# Exploring substitutions in a methyltransferase minibinder

The target is a methyltransferase from Pseudomonadota: MADSLTVDDAADRLSRPDPLTFIKANMRIAPVPALPEIRLYAAHPASGLWRLTRPEGRAAEPEGEETDEDGPEPQPPYWAYAWAGGAVLARYILDRPETVAGLRVLDIGAGSGLVGIAAAKAGASEVIASEIDRNGVAALGLNAAANGVAITVVGEDITAGPPPPVDVVAAGDLFYRQDLADRVIPFLDRCLAAGINVLIGDPGRAYLPRSRLRLLAEYQVPDVGQAKGAATKPSGVFSFEPEQLGGAFRSSP

The starting minibinder has 65 residues: GLKEALEEVIKEYKDEGLEFIKASEMEDIGVISLKFYNPKEKEIQYRFYFYIKEDDGSYLKDLSF

Predicted complex (target, then binder):
């Protein structure tokens, strides 16, 4: 037995928990508000989610030395929450199952898997979910199992390549950062060029490409951090449309 | 506002023994990253907060509790 390495290895393993084990032990499965058909592992005040966002593999020097190479800053645990753009899109799909029934669906930036789970419950023939956060991938797998649905999870940035062979792309709440929107929008253009329908759910995040959208529906859904009982603002479900050519005159849709 | 709320949160972590390194705004939707060193565990730890601006003030939601 490797005694000295075992002590260091045990401390390292204890300081960075396995995501599947952590989620099952520290999060509680609960119905999603506005979406009682779906259950997700949800954070609660004692969950300790920060333990999943530790930097991998390196301890910082405690005094006198700060390097640029503390390792990349971890992502916030967005996957642990049902953000309004995902929730509104999932509600639309469940209310209008013809949107996905019998179709192949790609859920990009899937997070918890809320949108993909909704698509599977609504009768999609296949659901592929793309999520780059390794903790989110683990949560997505657990959430799909908890809802009795099958989802193929892709743990990499699917927007870097050509669209996979699907009929519908669903994008819930992806327009909160400029760099992300700059990657997502060209991918959605490639989807349109391939004859793929594109649905977007969004509460009005900063980088929503409004000139490219046709409003399909609005819903009152809670967003993360909204005080209980506070008035909700409507969130929209949109179809992503071909770019209008650049004449000086524009007609309203 | 936001500065006062963050100072209170940072003080609470300092009282627990963490050493504050920096705060960063991560997203346009008001996600704040607080970076700490924990000398007992000899590791970097992060805490994430969602900053909510209301008509009656500013609030922080702990995203990483």
């Amino acid at each position: 037995m490797a005694d000295s390495l075992t002590v260091d290895d045990a401390a390292d393993r204890l300081s960075r928990p396995d995501p599947l084990t952590f989620i099952k032990a520290n999060m509680r499965i609960a119905p999603v508000p506005a979406l009682p058909e779906i259950r997700l592992y949800a954070a609660h005040p004692a969950s300790g989610l920060w333990r999943l966002t530790r930097p991998e593999g390196r301890a910082a020097e405690p005094e006198g030395e700060e390097t640029d190479e503390d390792g990349p800053e971890p992502q916030p645990p967005y996957w642990a929450y049902a953000w309004a753009g995902g929730a509104v899109l999932a509600r639309y799909i469940l209310d209008r199952p013809e949107t996905v029934a019998g179709l192949r669906v790609l859920d990009i930036g899937a997070g918890s898997g809320l949108v993909g789970i909704a698509a599977a419950k609504a009768g999609a023939s296949e659901v592929i979910a793309s999520e780059i956060d390794r903790n989110g991938v683990a949560a997505l797998g657990l959430n799909a199992a908890a809802n009795g649905v099958a989802i193929t999870v892709v743990g990499e940035d699917i927007t870097a390549g050509p669209p996979p062979p699907v009929d519908v792309v669903a994008a819930g709440d992806l327009f909160y950062r400029q760099d992300l929107a700059d990657r997502v929008i060209p991918f959605l253009d490639r989807c349109l060029a391939a004859g793929i329908n594109v649905l977007i759910g969004d509460p009005g995040r900063a980088y929503l490409p409004r000139s490219r959208l046709r409003l399909l529906a609005e819903y009152q859904v809670p967003d993360v951090g909204q005080a209980k009982g506070a008035a909700t603002k409507p969130s929209g479900v949109f179809s992503f449309e071909p770019e209008q050519l650049g004449g000086a005159f524009r007609s309203s849709p | 506002g936001l500065k006062e709320a963050l100072e209170e949160v940072i003080k609470e972590y300092k009282d627990e023994g963490l050493e504050f390194i920096k705060a960063s705004e991560m997203e346009d939707i008001g996600v704040i990253s607080l970076k700490f060193y924990n000398p007992k565990e000899k590791e970097i730890q992060y805490r994430f907060y969602f900053y909510i601006k209301e008509d009656d003030g500013s609030y922080l939601k702990d995203l990483s509790f």

The target site is mostly loops. It includes a proline-rich stretch from Pro74 to Pro77, the aromatics Trp50, Tyr78, Tyr81, Trp83 and Tyr176, and a loop from Val224 to Ala227. Arg54, Glu73 and Arg177 add charge.

All structures and binding outcomes here are computed, not measured. Each design is made from and compared with the best so far, called the reference.

## Design 1: F50K

Problem: Binder Phe50, on strand 3, rests against target Trp83 and Val224. Does F50K make this a better binder?

Solution: Yes, it is predicted to. Lys50 keeps both partners, while binder Asp28 and Ile29 gain contacts with target Ala206 and Arg205, respectively. Lysine's flexible chain may fit better, and its charge may suit the tryptophan ring. This becomes the reference.

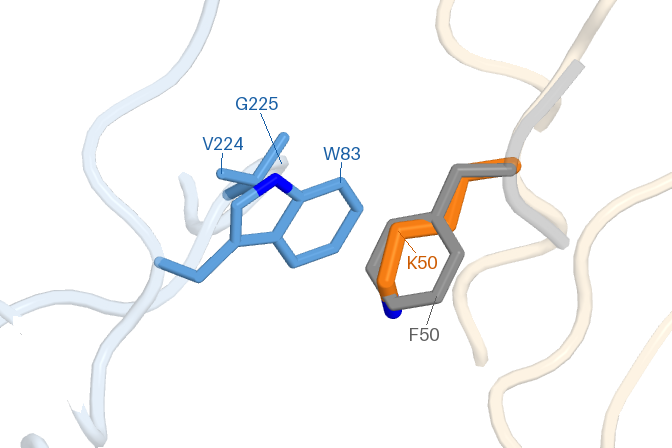
F50K with target Trp83, Val224 and Gly225, showing the old side chain in gray, the new in orange and target residues in blue. Throughout, dashed lines are the polar contacts of just the one model drawn; some don't hold up in repeat predictions, and the text doesn't count them.

## Design 2: E27R and V31F

Problem: Binder loop residue Glu27 hydrogen-bonds to target Tyr78, touches Tyr176 and forms a salt bridge with Arg177. Binder Val31, on strand 2, meets target Pro76. Is E27R with V31F an upgrade?

Solution: No, a large predicted downgrade. Phe31 adds target Tyr78 and Trp83 as neighbors, but Arg27 loses the hydrogen bond and puts positive charge beside target Arg177. Repulsion plausibly contributes, though neither substitution is tested alone.

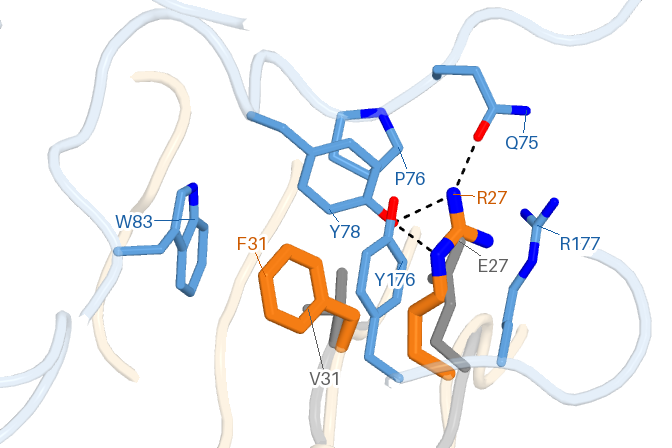
E27R and V31F with target Gln75, Pro76, Tyr78, Trp83, Tyr176 and Arg177.

## Design 3: D28E and F48I

Problem: Binder loop residue Asp28 touches target Ala206, while Phe48, on binder strand 3, lies against target Thr53 and Pro74 through Pro77. Does the binder bind better with D28E and F48I?

Solution: No, it is predicted to bind far worse. It cannot be placed reliably, so its new contacts are unknown. Losing a broad ring against the prolines is one possible cause.

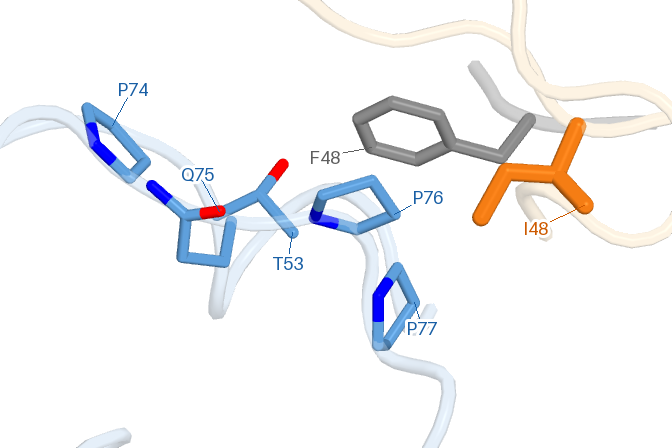
F48I with target Thr53, Pro74, Gln75, Pro76 and Pro77.

## Design 4: Q45M and L63N

Problem: Binder Gln45, on strand 3, contacts target Trp50. Leu63, in the binder's tail, meets target Tyr81 through packing and a backbone hydrogen bond. Is binding preserved, improved or reduced following Q45M and L63N?

Solution: Greatly reduced, in the prediction. No trustworthy bound arrangement emerges to explain why, although polar asparagine may replace leucine's packing poorly.

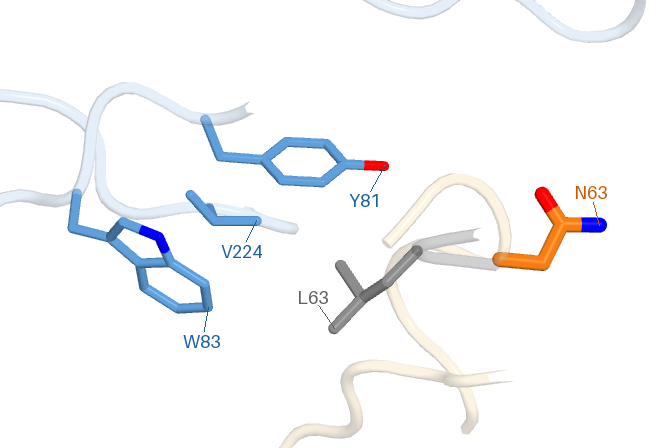
L63N, laid onto the earlier design's pose, with target Tyr81, Trp83 and Val224.

## Design 5: E41R and E54M

Problem: Binder loop residue Glu41 has no consistent target partner, and binder Glu54, on strand 3, grazes target Ala227. Would the E41R and E54M variant bind more weakly than the reference, or more strongly?

Solution: Much more weakly, the prediction suggests. Met54 settles against target Ala227, but Arg41 approaches target Arg54, which may repel it. Binder Tyr59 also loses its hydrogen bond to the backbone of target Gly225.

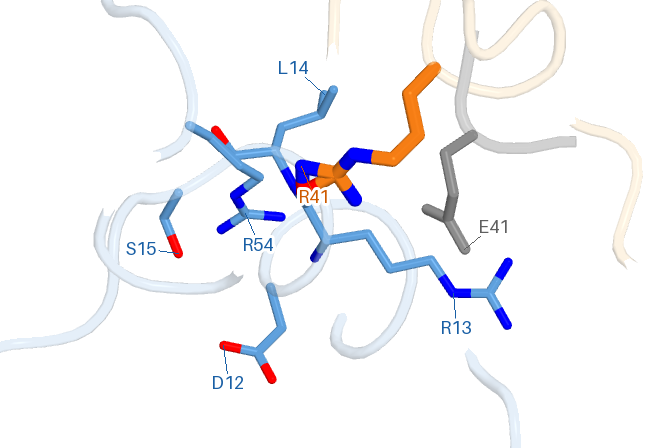
E41R with target Asp12, Arg13, Leu14, Ser15 and Arg54.

## Design 6: M26E and S33T

Problem: Binder Met26, on strand 1, touches target Pro76, and binder Ser33, on strand 2, hydrogen-bonds to target Glu73. Do M26E and S33T make this a better binder?

Solution: Yes, predicted binding improves. Glu26 forms a salt bridge with target Arg177, while Thr33 contacts target Glu73 without the hydrogen bond. The charge pairing may help, but the two effects cannot be separated. Both substitutions join F50K in the new reference.

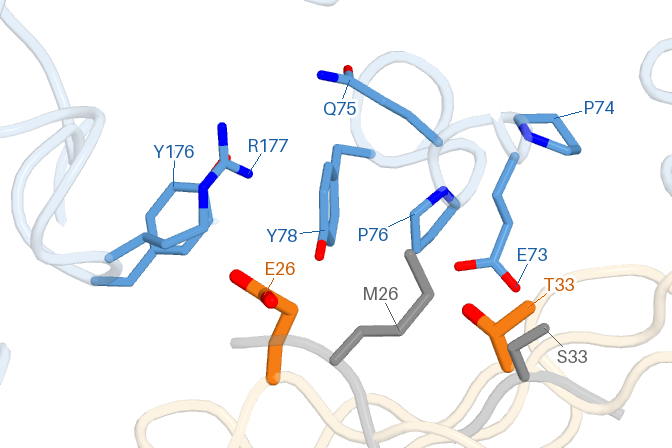
M26E and S33T with target Glu73, Pro74, Gln75, Pro76, Tyr78, Tyr176 and Arg177.

## Design 7: F65Q

Problem: The binder's terminal Phe65 lies against target Ala43, His44 and Pro45, and pairs backbone to backbone with Gly48 and Leu49. Is F65Q an upgrade?

Solution: No, more of a predicted sidegrade. Gln65 keeps the Pro45 contact and the backbone bonds, suggesting that the ring is dispensable. Binder Glu26's salt bridge and contacts from binder Glu54 and Lys61 disappear without apparent net cost. The reference keeps Phe65.

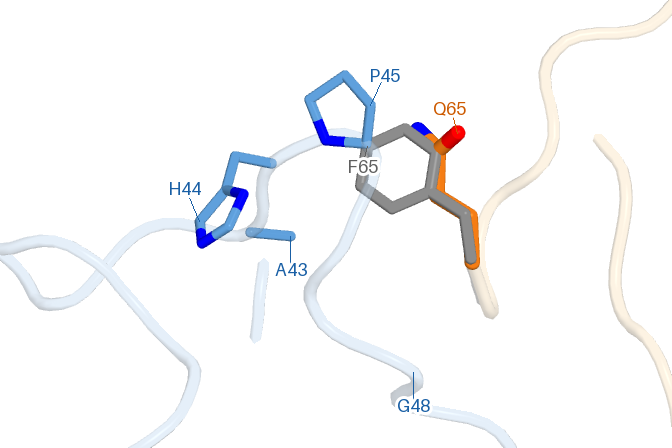
F65Q with target Ala43, His44, Pro45 and Gly48.

## Design 8: K61F

Problem: Binder Lys61, on strand 4, leans on target Gly225. Does the binder bind better with K61F?

Solution: No, modelled binding is worse. Phe61 finds no lasting partner, the binder moves, and its tail loses hydrogen bonds to target Tyr81 and Leu49. A rigid ring may fit poorly where the flexible lysine lay.

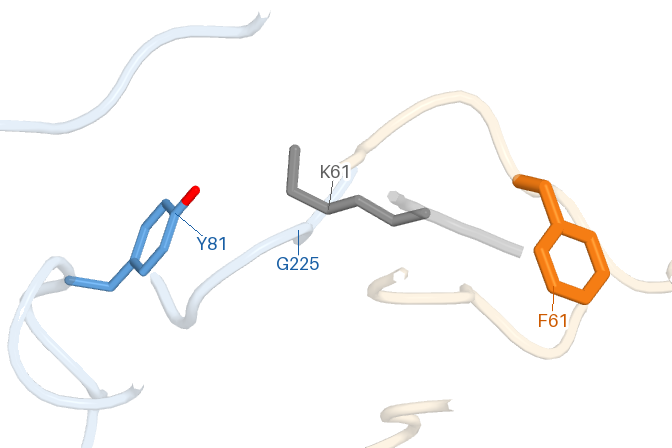
K61F with target Tyr81 and Gly225.

## Design 9: E41Y

Problem: In this reference, binder Glu41 just brushes target Arg54. Is binding preserved, improved or reduced following E41Y?

Solution: Preserved, as computed. Tyr41 reaches target Asp12 and Arg13, but these peripheral contacts apparently add little. The substitution is not carried forward.

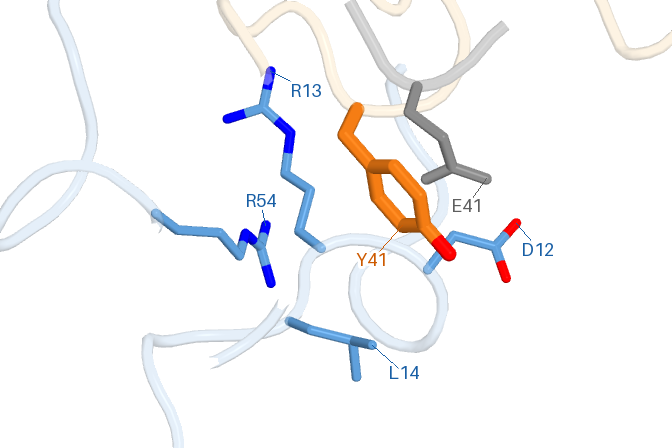
E41Y with target Asp12, Arg13, Leu14 and Arg54.

## Design 10: L63K

Problem: Binder Leu63 sits against target Tyr81 and hydrogen-bonds to it through its backbone. Would the L63K variant bind more weakly than the reference, or more strongly?

Solution: Weaker binding is expected. The binder repositions, Lys63 only skims target Pro45, and binder Ser64 loses its backbone bonds to target Leu49 and Trp50. Leucine's hydrophobic packing probably helps seat the tail, which also fits Design 4.

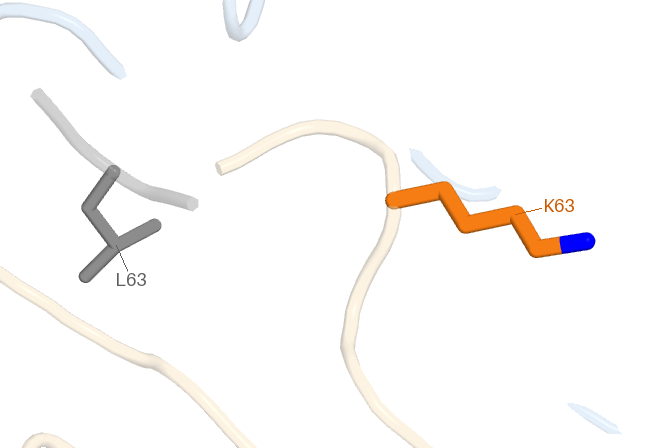
L63K, with the old binder laid onto the new pose and no target residue close enough to draw.

## Design 11: E54L

Problem: Binder Glu54 now hydrogen-bonds to the backbone of target Ala227. Does E54L make this a better binder?

Solution: No, a worse one by prediction. Leu54 makes no persistent target contact. Its side chain cannot accept a hydrogen bond, which may explain the decline.

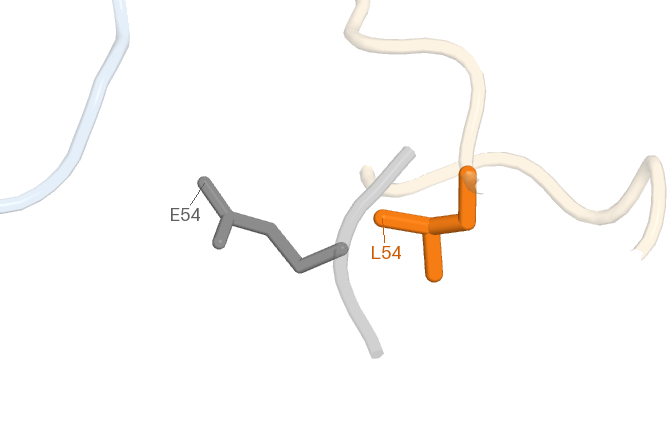
E54L, with the old binder laid onto the new pose and no target residue near enough to show.

## Design 12: E54M

Problem: Methionine now replaces binder Glu54, the partner of target Ala227, with no accompanying substitution. Is E54M an upgrade?

Solution: No, a computed downgrade. Met54 holds no steady contact here, and the binder's tail loses hydrogen bonds to target Tyr81 and Leu49. Together with E54L, this suggests that the position prefers a polar acceptor.

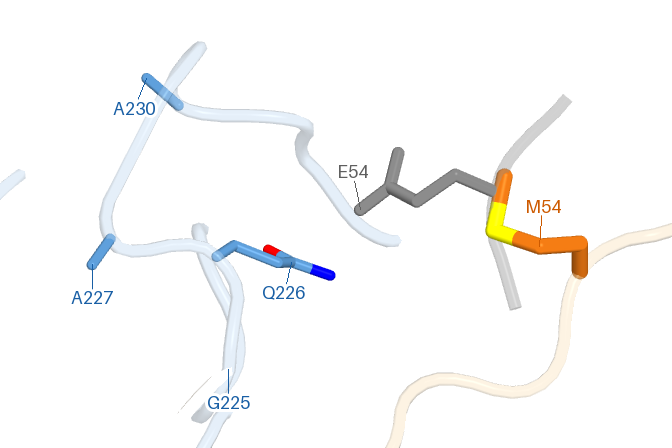
E54M with target Gly225, Gln226, Ala227 and Ala230.

## Design 13: E26R and F65D

Problem: Binder Glu26 pairs with target Arg177, while binder Phe65 covers target Ala43 through Pro45. Does the binder bind better with E26R and F65D?

Solution: No, predicted binding is worse. Arg26 switches to a salt bridge with target Glu73, and Asp65 hydrogen-bonds to the backbone of target Ala46, Ser47 and Gly48. These gains seem not to repay the lost contacts, though either substitution could be responsible.

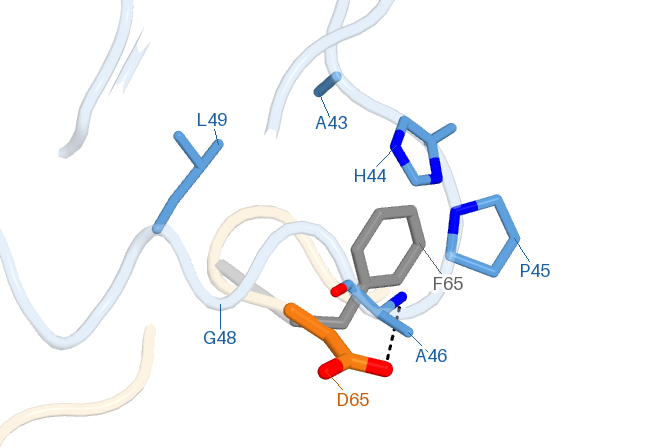
F65D with target Ala43, His44, Pro45, Ala46, Gly48 and Leu49.

## Design 14: K50F

Problem: Binder Lys50 contacts target Trp83 and Val224, and K50F restores the starting residue. Would this variant bind more weakly than the reference, or more strongly?

Solution: Far more weakly, as modelled. The binder shifts, and Phe50 meets target Tyr81 and Trp83 but leaves Val224. As in Design 1, lysine appears to fit this spot better.

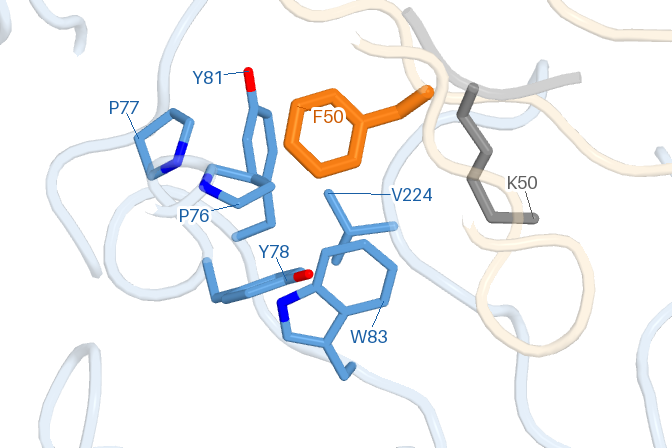
K50F with target Pro76, Pro77, Tyr78, Tyr81, Trp83 and Val224.

## Design 15: I29P and K61F

Problem: Binder loop residue Ile29 nestles among target Tyr78, Tyr176 and Arg205, and binder Lys61 touches target Gly225. Is binding preserved, improved or reduced following I29P and K61F?

Solution: Predicted binding is sharply reduced. The binder sits differently, with Pro29 against target Trp83 and Phe61 lacking a stable partner. The drop exceeds that of K61F alone, so proline probably adds harm, perhaps by constraining the loop.

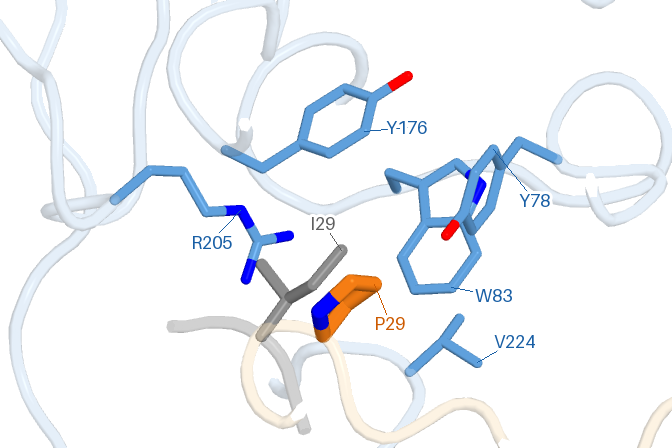
I29P with target Tyr78, Trp83, Tyr176, Arg205 and Val224.

## Design 16: T33E

Problem: Binder Thr33 rests against target Glu73. Does T33E make this a better binder?

Solution: No, it is expected to be a worse one. Glu33 brings negative charge close to target Glu73, making repulsion the likely cause.

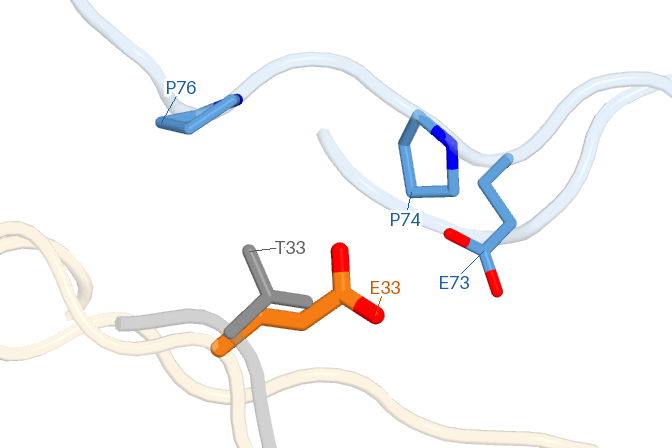
T33E with target Glu73, Pro74 and Pro76.

## Design 17: K42G and F48L

Problem: On binder strand 3, Lys42 grazes target Ala60, and Phe48 spans target Thr53, Gln75, Pro76 and Pro77. Is K42G with F48L an upgrade?

Solution: No, a large modelled downgrade. Leu48 keeps only the prolines, Gly42 brushes target Ala59, and binder Lys50 loses target Trp83. Reduced packing would fit Design 3 too, but glycine may also loosen the strand.

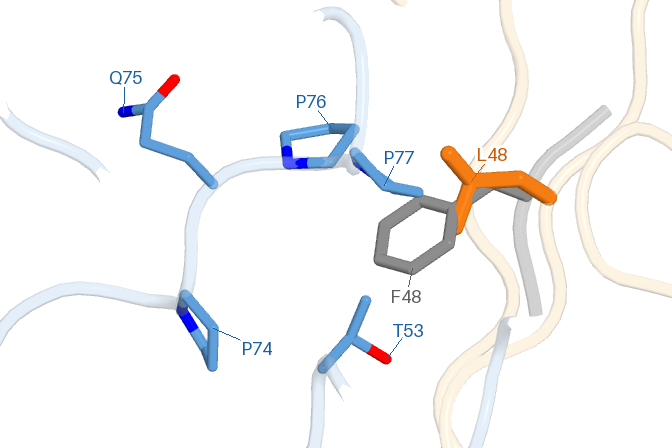
F48L with target Thr53, Pro74, Gln75, Pro76 and Pro77.

## The result: M26E, S33T and F50K

Design 6 has the best predicted binding overall: GLKEALEEVIKEYKDEGLEFIKASEEEDIGVITLKFYNPKEKEIQYRFYKYIKEDDGSYLKDLSF

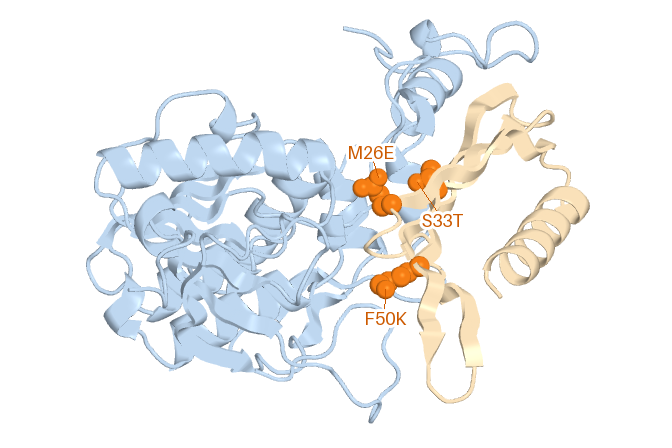
The final complex, with the target in pale blue, the binder in pale orange and side chains that differ from the start as orange spheres.

## What this target wants

On binder strand 3, the predictions most clearly favor lysine over phenylalanine at 50, against target Trp83 and Val224. They also favor glutamate at 54, near the backbone of target Ala227. An aromatic ring at 48 seems to suit the target's prolines, although it is never changed alone.

Elsewhere, they favor the binder's Glu26 and Thr33 as a pair, facing target Arg177 and Glu73, respectively. They also prefer hydrophobic Ile29 and Leu63 against the target's tyrosines, and flexible Lys61 beside target Gly225. The tail's backbone bonds to target Gly48 through Trp50 appear worth preserving, while binder position 65 tolerates glutamine and 41 tolerates tyrosine.

The predictions disfavor binders with proline at 29, leucine or methionine at 54, phenylalanine at 61 or lysine at 63, as well as those that put like charges beside target Arg54, Glu73 or Arg177.